Interviewer: The target is a putative pterin-4-alpha-carbinolamine dehydratase from an unclassified Streptomyces.

Target sequence: MPSDPLSQKEIEDRLRELPGWAFGDDRIERTYRVGTHRDAGALVAHICAVQDELNHHSELTLGYNTVRLSVNSHDAGDVVTEQDFGLAERVEALAPAHGAS

Starting minibinder: DEEEEDLSEDAKFFKSVVKEFNDAAEKADDADSNYRILEYMIEKLAERNKKNKGFGYRVKLIPDNSKASSSGNLSKFKIELEFYPRDDQ

Computed backbone of the complex, before any changes:
């Protein structure tokens, strides 16, 4: 099912519940910090599995001890939708197991 | 400086690991296999990136899913390497 674009107000309201995530350029994004490069890699792998489960994928950047996600919904015209927040919430739920902050 | 050969060797190694991952991911047809391949690639990159040589790298996984009816495999990503000075971890 296609998702409807969210208004800027809706996006900002949802971001209040997701500290560390930010909105810009019609995308939401966050950078997680982990203890080791191996932890960053494990986090990326876990995020990839969740993204395939949801059939919704973000741009992921694996740094030395960071993982950055940047996402919007291509099928909605490259804007933020509820699916993007669904992914963000799933990643927030899994991040503590990797020591991510 | 005298480190330009090291940059080329590291870049060649990282590109070969990414190519190996992409080739394996295209052949894998279940999610568990794809994610073990990804974990293997990341572990190889981590082993190589064991020193601060003045350069870091970033692995970017860029969605390339233009077909909604395709499988949910990791083959939906294009993997790119980006190198940067290590001064800003």
């Amino acid at each position: 099912m296609p998702s409807d674009p969210l208004s800027q107000k809706e996006i900002e309201d949802r971001l209040r519940e997701l500290p560390g995530w930010a909105f810009g350029d019609d995308r939401i994004e966050r950078t997680y910090r982990v203890g080791t490069h191996r932890d960053a890699g494990a986090l990326v792998a876990h995020i990839c599995a969740v993204q395939d489960e949801l059939n919704h994928h973000s741009e992921l950047t694996l740094g030395y001890n960071t993982v950055r996600l940047s996402v919007n919904s291509h099928d909605a015209g490259d804007v933020v939708t509820e699916q993007d927040f669904g992914l963000a919430e799933r990643v927030e739920a899994l991040a503590p197991a990797h020591g991510a902050s | 400086d005298e480190e330009e050969e090291d940059l080329s060797e590291d870049a060649k190694f990282f590109k070969s690991v990414v190519k190996e991952f992409n080739d394996a991911a295209e052949k894998a047809d279940d999610a568990d296999s794809n994610y073990r391949i990804l974990e293997y690639m990341i572990e190889k990159l981590a082993e190589r990136n064991k020193k601060n040589k003045g350069f870091g790298y970033r692995v970017k996984l860029i969605p390339d899913n233009s077909k909604a009816s395709s499988s949910g495999n990791l083959s939906k990503f294009k993997i790119e390497l980006e190198f940067y000075p290590r001064d800003d971890q």

Designer: Every structure and effect on binding here is computed, not measured.

Interviewer: Is the binder mutation pair Y35L/N49Q expected to enhance or reduce affinity?

Designer: Neither, so the baseline stays. On the binder's third helix, Y35 packs against target C48 and A49 and hydrogen-bonds to D52 and the C48 backbone. Leucine loses those bonds and meets target A45, while the longer Q49 reaches target Y64, possibly compensating.

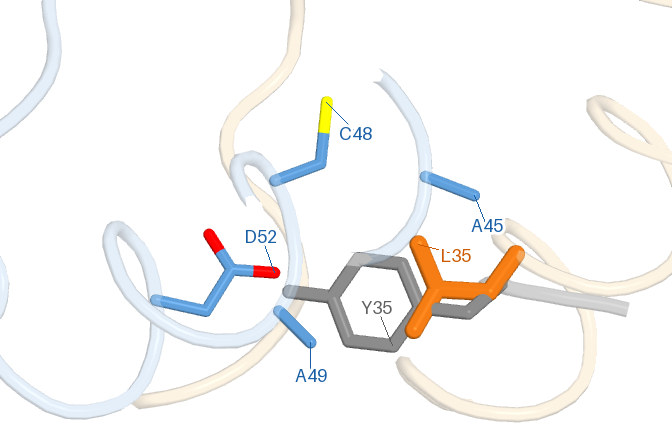
Y35L near target A45, C48, A49 and D52, with the old side chain gray, the new orange and target residues blue. The close-ups each come from a single predicted structure, whose polar contacts are dashed; only those that persist from model to model count as bonds in the text.

Interviewer: Does N65Y leave binding unchanged?

Designer: No, predicted binding goes up, making this the baseline. The loop asparagine has no stable partner, whereas tyrosine rests against target H74. The ring contact plausibly outweighs the lost packing between binder K60 and target T61.

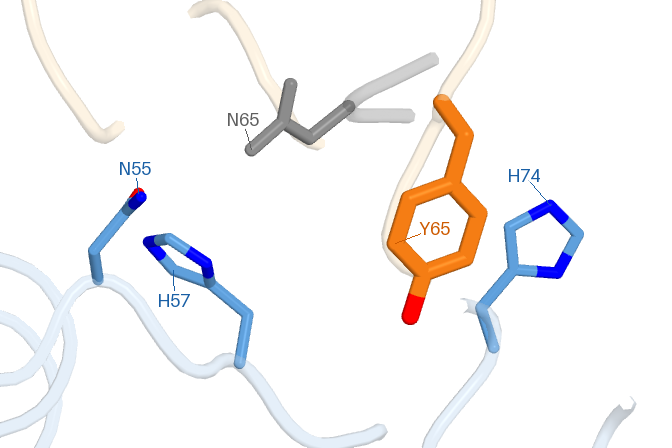
N65Y near target N55, H57 and H74.

Interviewer: Explain what L74E/K76E does to binding.

Designer: It impairs predicted binding and is dropped. In this binder loop, L74 lies against target C48, and K76 grazes target N55 and H57. Neither glutamate holds a contact, so lost hydrophobic packing or added negative charge could be responsible.

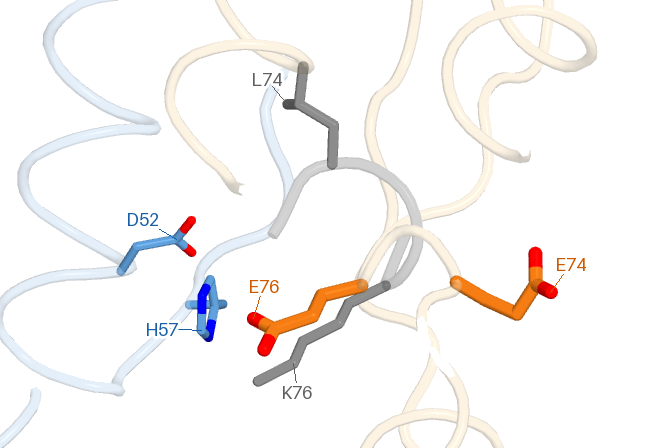
L74E/K76E near target D52 and H57, with the old binder overlaid on the new pose.

Interviewer: Should I42L/V59L raise or lower affinity?

Designer: It is expected to raise it, and both join the baseline. Helix position 42 keeps its contact with target G41 but loses L62. Position 59, on the binder's first strand, keeps its backbone hydrogen bond and packing with target L62. These contacts don't explain the gain.

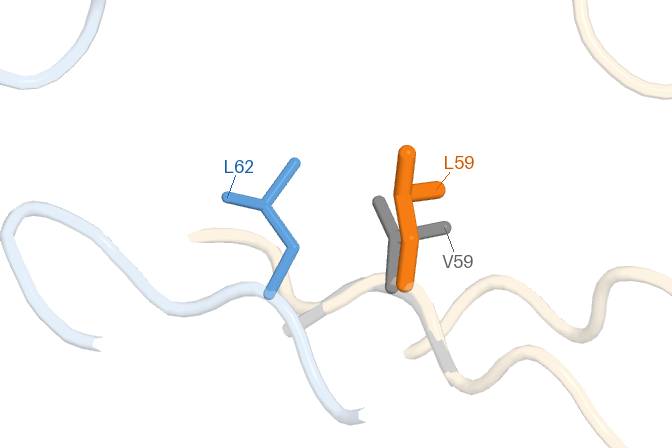
V59L beside target L62.

Interviewer: Is binding the same with L42K/L61V?

Designer: No, predicted binding falls sharply, so the baseline stands. Binder L42 sits against target G41, while binder L61 has packing and a backbone bond with target L60. The variant cannot be placed reliably. Burying a charge or shortening the strand's side chain might each disturb the fit.

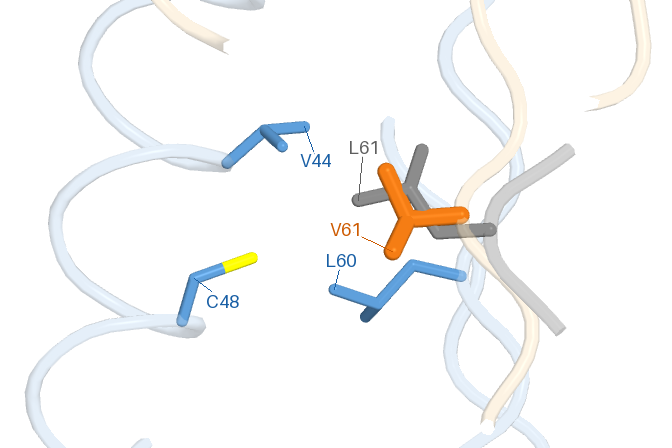
L61V overlaid on the earlier pose, near target V44, C48 and L60.

Interviewer: What does Y57L/F77L do to binding?

Designer: It greatly impairs modelled binding and is discarded. Binder position 57 loses its hydrogen bond and packing with target H37, and position 77, on the second strand, now only skims target C48. Binder Y35 also loses target A49. Leucine may lack the reach of these rings.

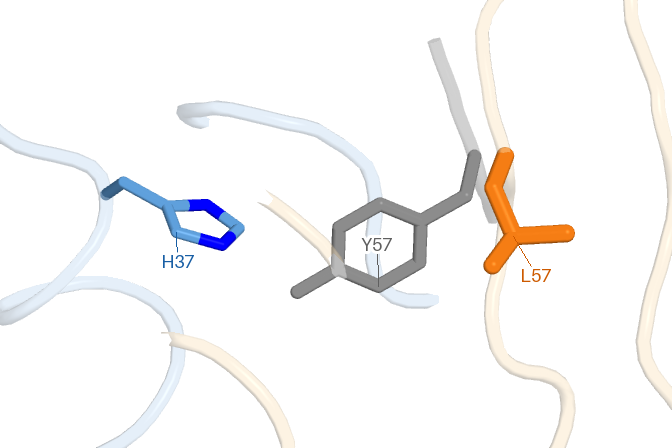
Y57L beside target H37.

Interviewer: Is K50E expected to be affinity-enhancing or affinity-reducing?

Designer: Neither, and it isn't kept. Glutamate replaces a like-charge encounter with target R38 by a salt bridge, and binder A46 gains contact with that arginine. Exposed salt bridges often add little because water competes for the charges, which may apply here.

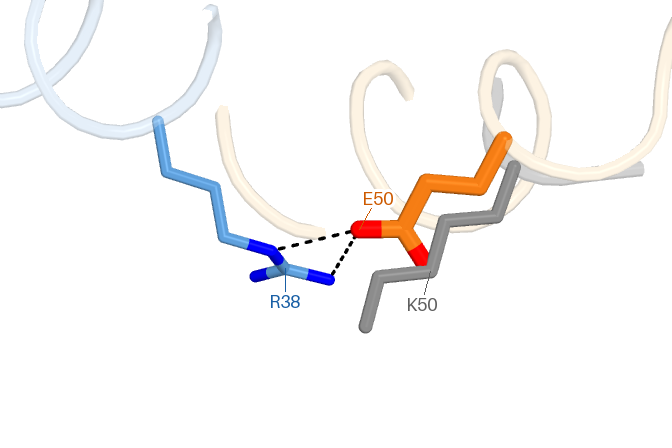
K50E beside target R38.

Interviewer: Does L59W/K76S leave binding unchanged?

Designer: No, computed binding drops steeply, and both are rejected. Tryptophan keeps the backbone bond to target L62 but loses the packing, although binder L42 now contacts that residue. Hydrogen bonds from binder K76 to target N55 and binder Y57 to target H37 disappear. Tryptophan may be too bulky, but its effect isn't isolated.

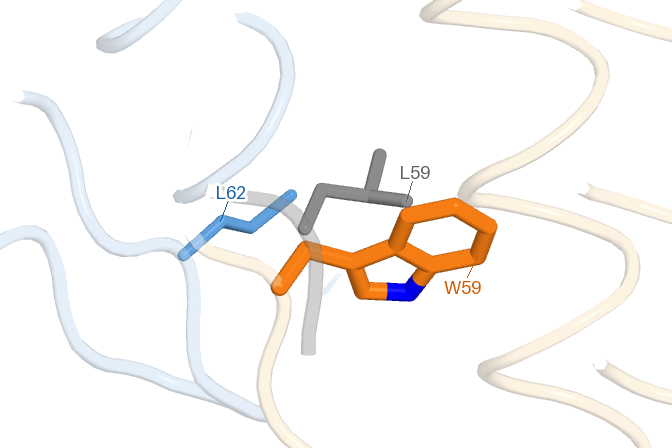
L59W beside target L62.

Interviewer: Explain how N49A/L74I affects binding.

Designer: It weakens predicted binding, so neither stays. Binder position 49 loses a faint contact with target Y64, and position 74 shifts from brushing target D52 to brushing C48. Elsewhere, binder I62 gains target E59 while binder Y35 loses target A49. No clear cause emerges.

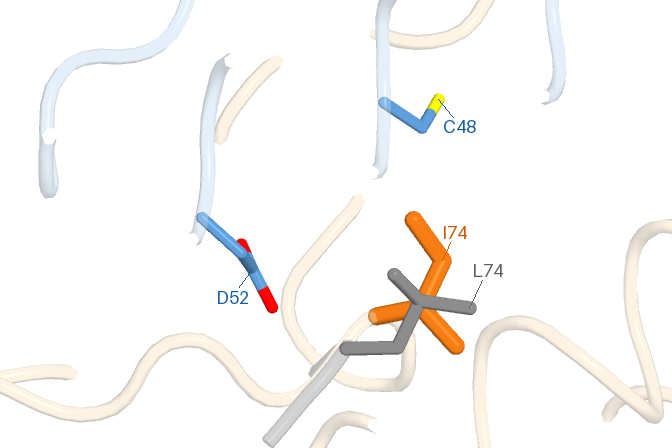
L74I near target C48 and D52.

Interviewer: Would A46M/R58A enhance or reduce affinity?

Designer: It is expected to reduce it, so the baseline holds. Binder A46 hardly reaches target H37, whereas methionine covers H37, R38 and G41. Binder I62 and F77 also gain contacts, with target E59 and H57 respectively. However, removing binder R58 sacrifices packing against target T61, which may cost more than these additions supply.

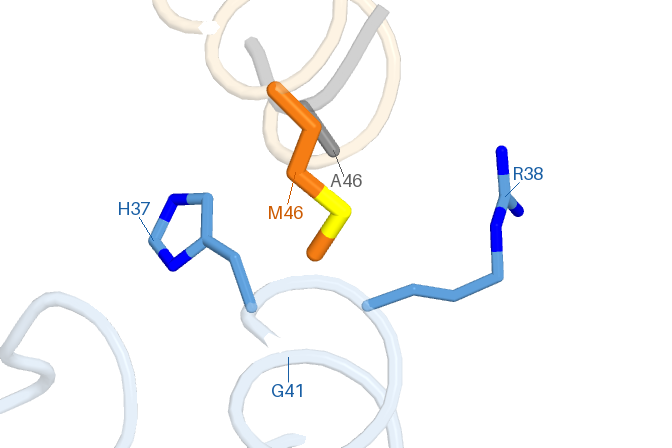
A46M near target H37, R38 and G41.

Interviewer: Does binding hold steady with A46K/L61N?

Designer: No, predicted binding is far weaker, and the pair is dropped. With no dependable pose, I can only infer causes: lysine might repel target R38, and polar asparagine might spoil the hydrophobic contact with target L60.

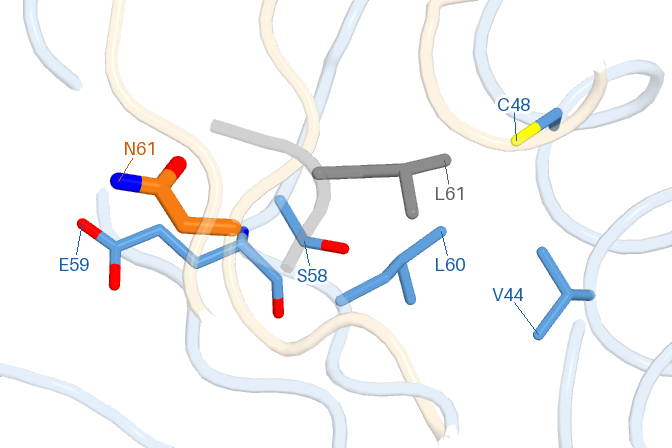
L61N overlaid on the earlier pose, near target V44, C48 and L60.

Interviewer: What does L61N do alongside K76Q?

Designer: This step severely impairs predicted binding too, and is discarded. Again the pose is uncertain. Binder K76's bond to target N55 is at risk, but the shared L61N suggests that a polar side chain suits position 61 poorly.

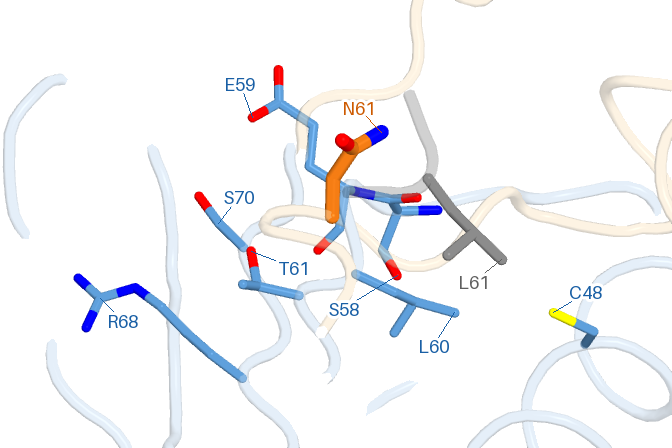
L61N superimposed on the earlier pose, near target C48, S58, E59, L60 and T61.

Interviewer: Is Y40A/L61I expected to strengthen or weaken affinity?

Designer: Neither, so the baseline remains. Binder position 40 has no lasting target contact either way. Isoleucine at 61 preserves the backbone bond and packing with target L60, consistent with its matching leucine's size and hydrophobicity.

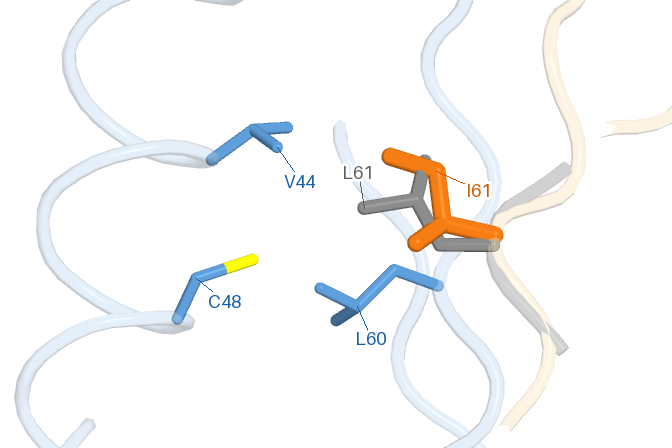
L61I near target V44, C48 and L60.

Interviewer: Does L59A/L61V leave binding as it is?

Designer: No, modelled binding goes far down, and neither is retained. The binder's leucines lie against target L62 and L60, and the variant has no trustworthy pose. Smaller side chains may leave too little packing to support the strand pairing.

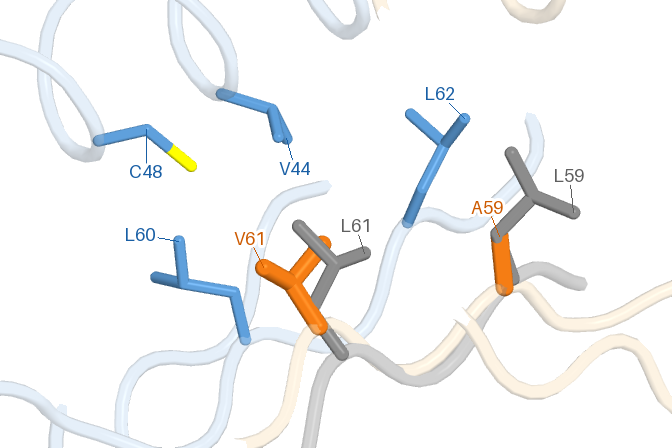
L59A/L61V overlaid on the earlier pose, near target V44, C48, L60 and L62.

Interviewer: Explain what A46V/F77Y does to binding.

Designer: It enhances predicted binding and becomes the baseline. Valine turns a glancing contact into packing against target H37 and R38. Tyrosine keeps the ring against target C48, adds H57 and hydrogen-bonds to Q51. Binder N49 also settles against target H37. Either mutation could carry the benefit.

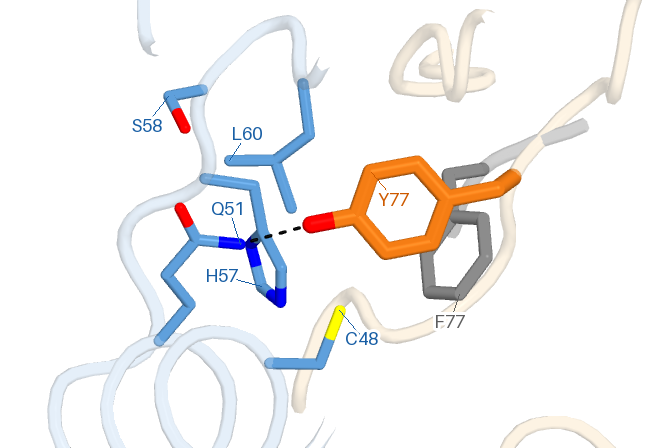
F77Y near target C48, Q51, H57, S58 and L60.

Interviewer: Is Y35L/L61I expected to enhance or reduce affinity?

Designer: It is expected to enhance it, and both are kept. Binder position 35 moves from target A45 and A49 to C48 and A49, a largely nonpolar patch, while I61 retains the backbone bond to target L60. Each mutation appears earlier in a neutral pair, so the benefit may depend on their combination or the changed surroundings.

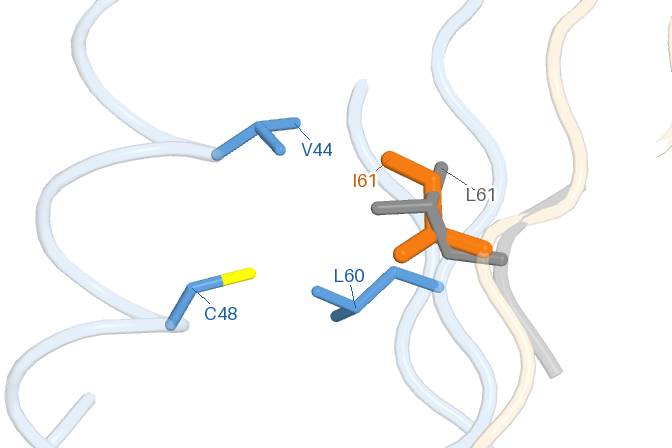
L61I beside target V44, C48 and L60.

Interviewer: Which design comes out best?

Designer: The one carrying Y35L/I42L/A46V/V59L/L61I/N65Y/F77Y. It is predicted to bind far better than the start, with a confidently modelled interface.

Its sequence: DEEEEDLSEDAKFFKSVVKEFNDAAEKADDADSNLRILEYMLEKLVERNKKNKGFGYRLKIIPDYSKASSSGNLSKYKIELEFYPRDDQ

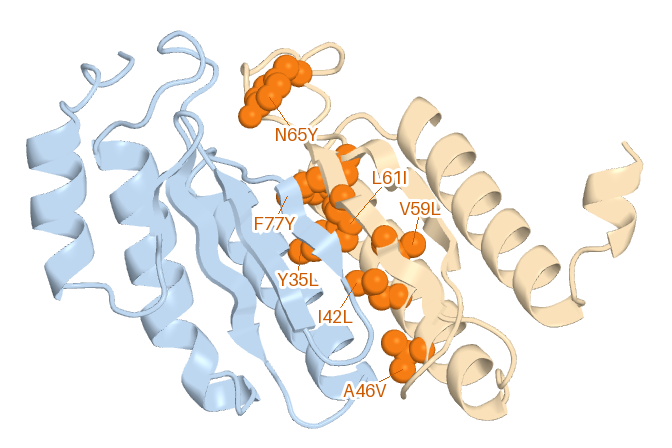
The final complex, with the target pale blue, the binder pale orange and side chains differing from the start as orange spheres.

Interviewer: What does this target want from a binder?

Designer: The predictions favor a strand pairing with the backbone of target L60 and L62, with leucine at binder position 59 and leucine or isoleucine at 61. Alongside, binder R58 lies against target T61, and binder P63 against target H57 to E59. They also favor an aliphatic helix face, binder L35, L38, L42 and V46, along the target helix from H37 to A49.

Around that core, tyrosines offer rings and hydrogen bonds: binder Y57 meets target H37, Y65 meets target H74, and Y77 meets target C48, Q51, D52 and H57.

Most mutations come in pairs, so the cautions are tentative. The predictions disfavor tiny or very bulky residues at binder position 59, smaller or polar ones at 61, lysine at 42 or 46, and glutamates at 74 and 76. They also argue against trimming R58 or removing the rings at 57 and 77.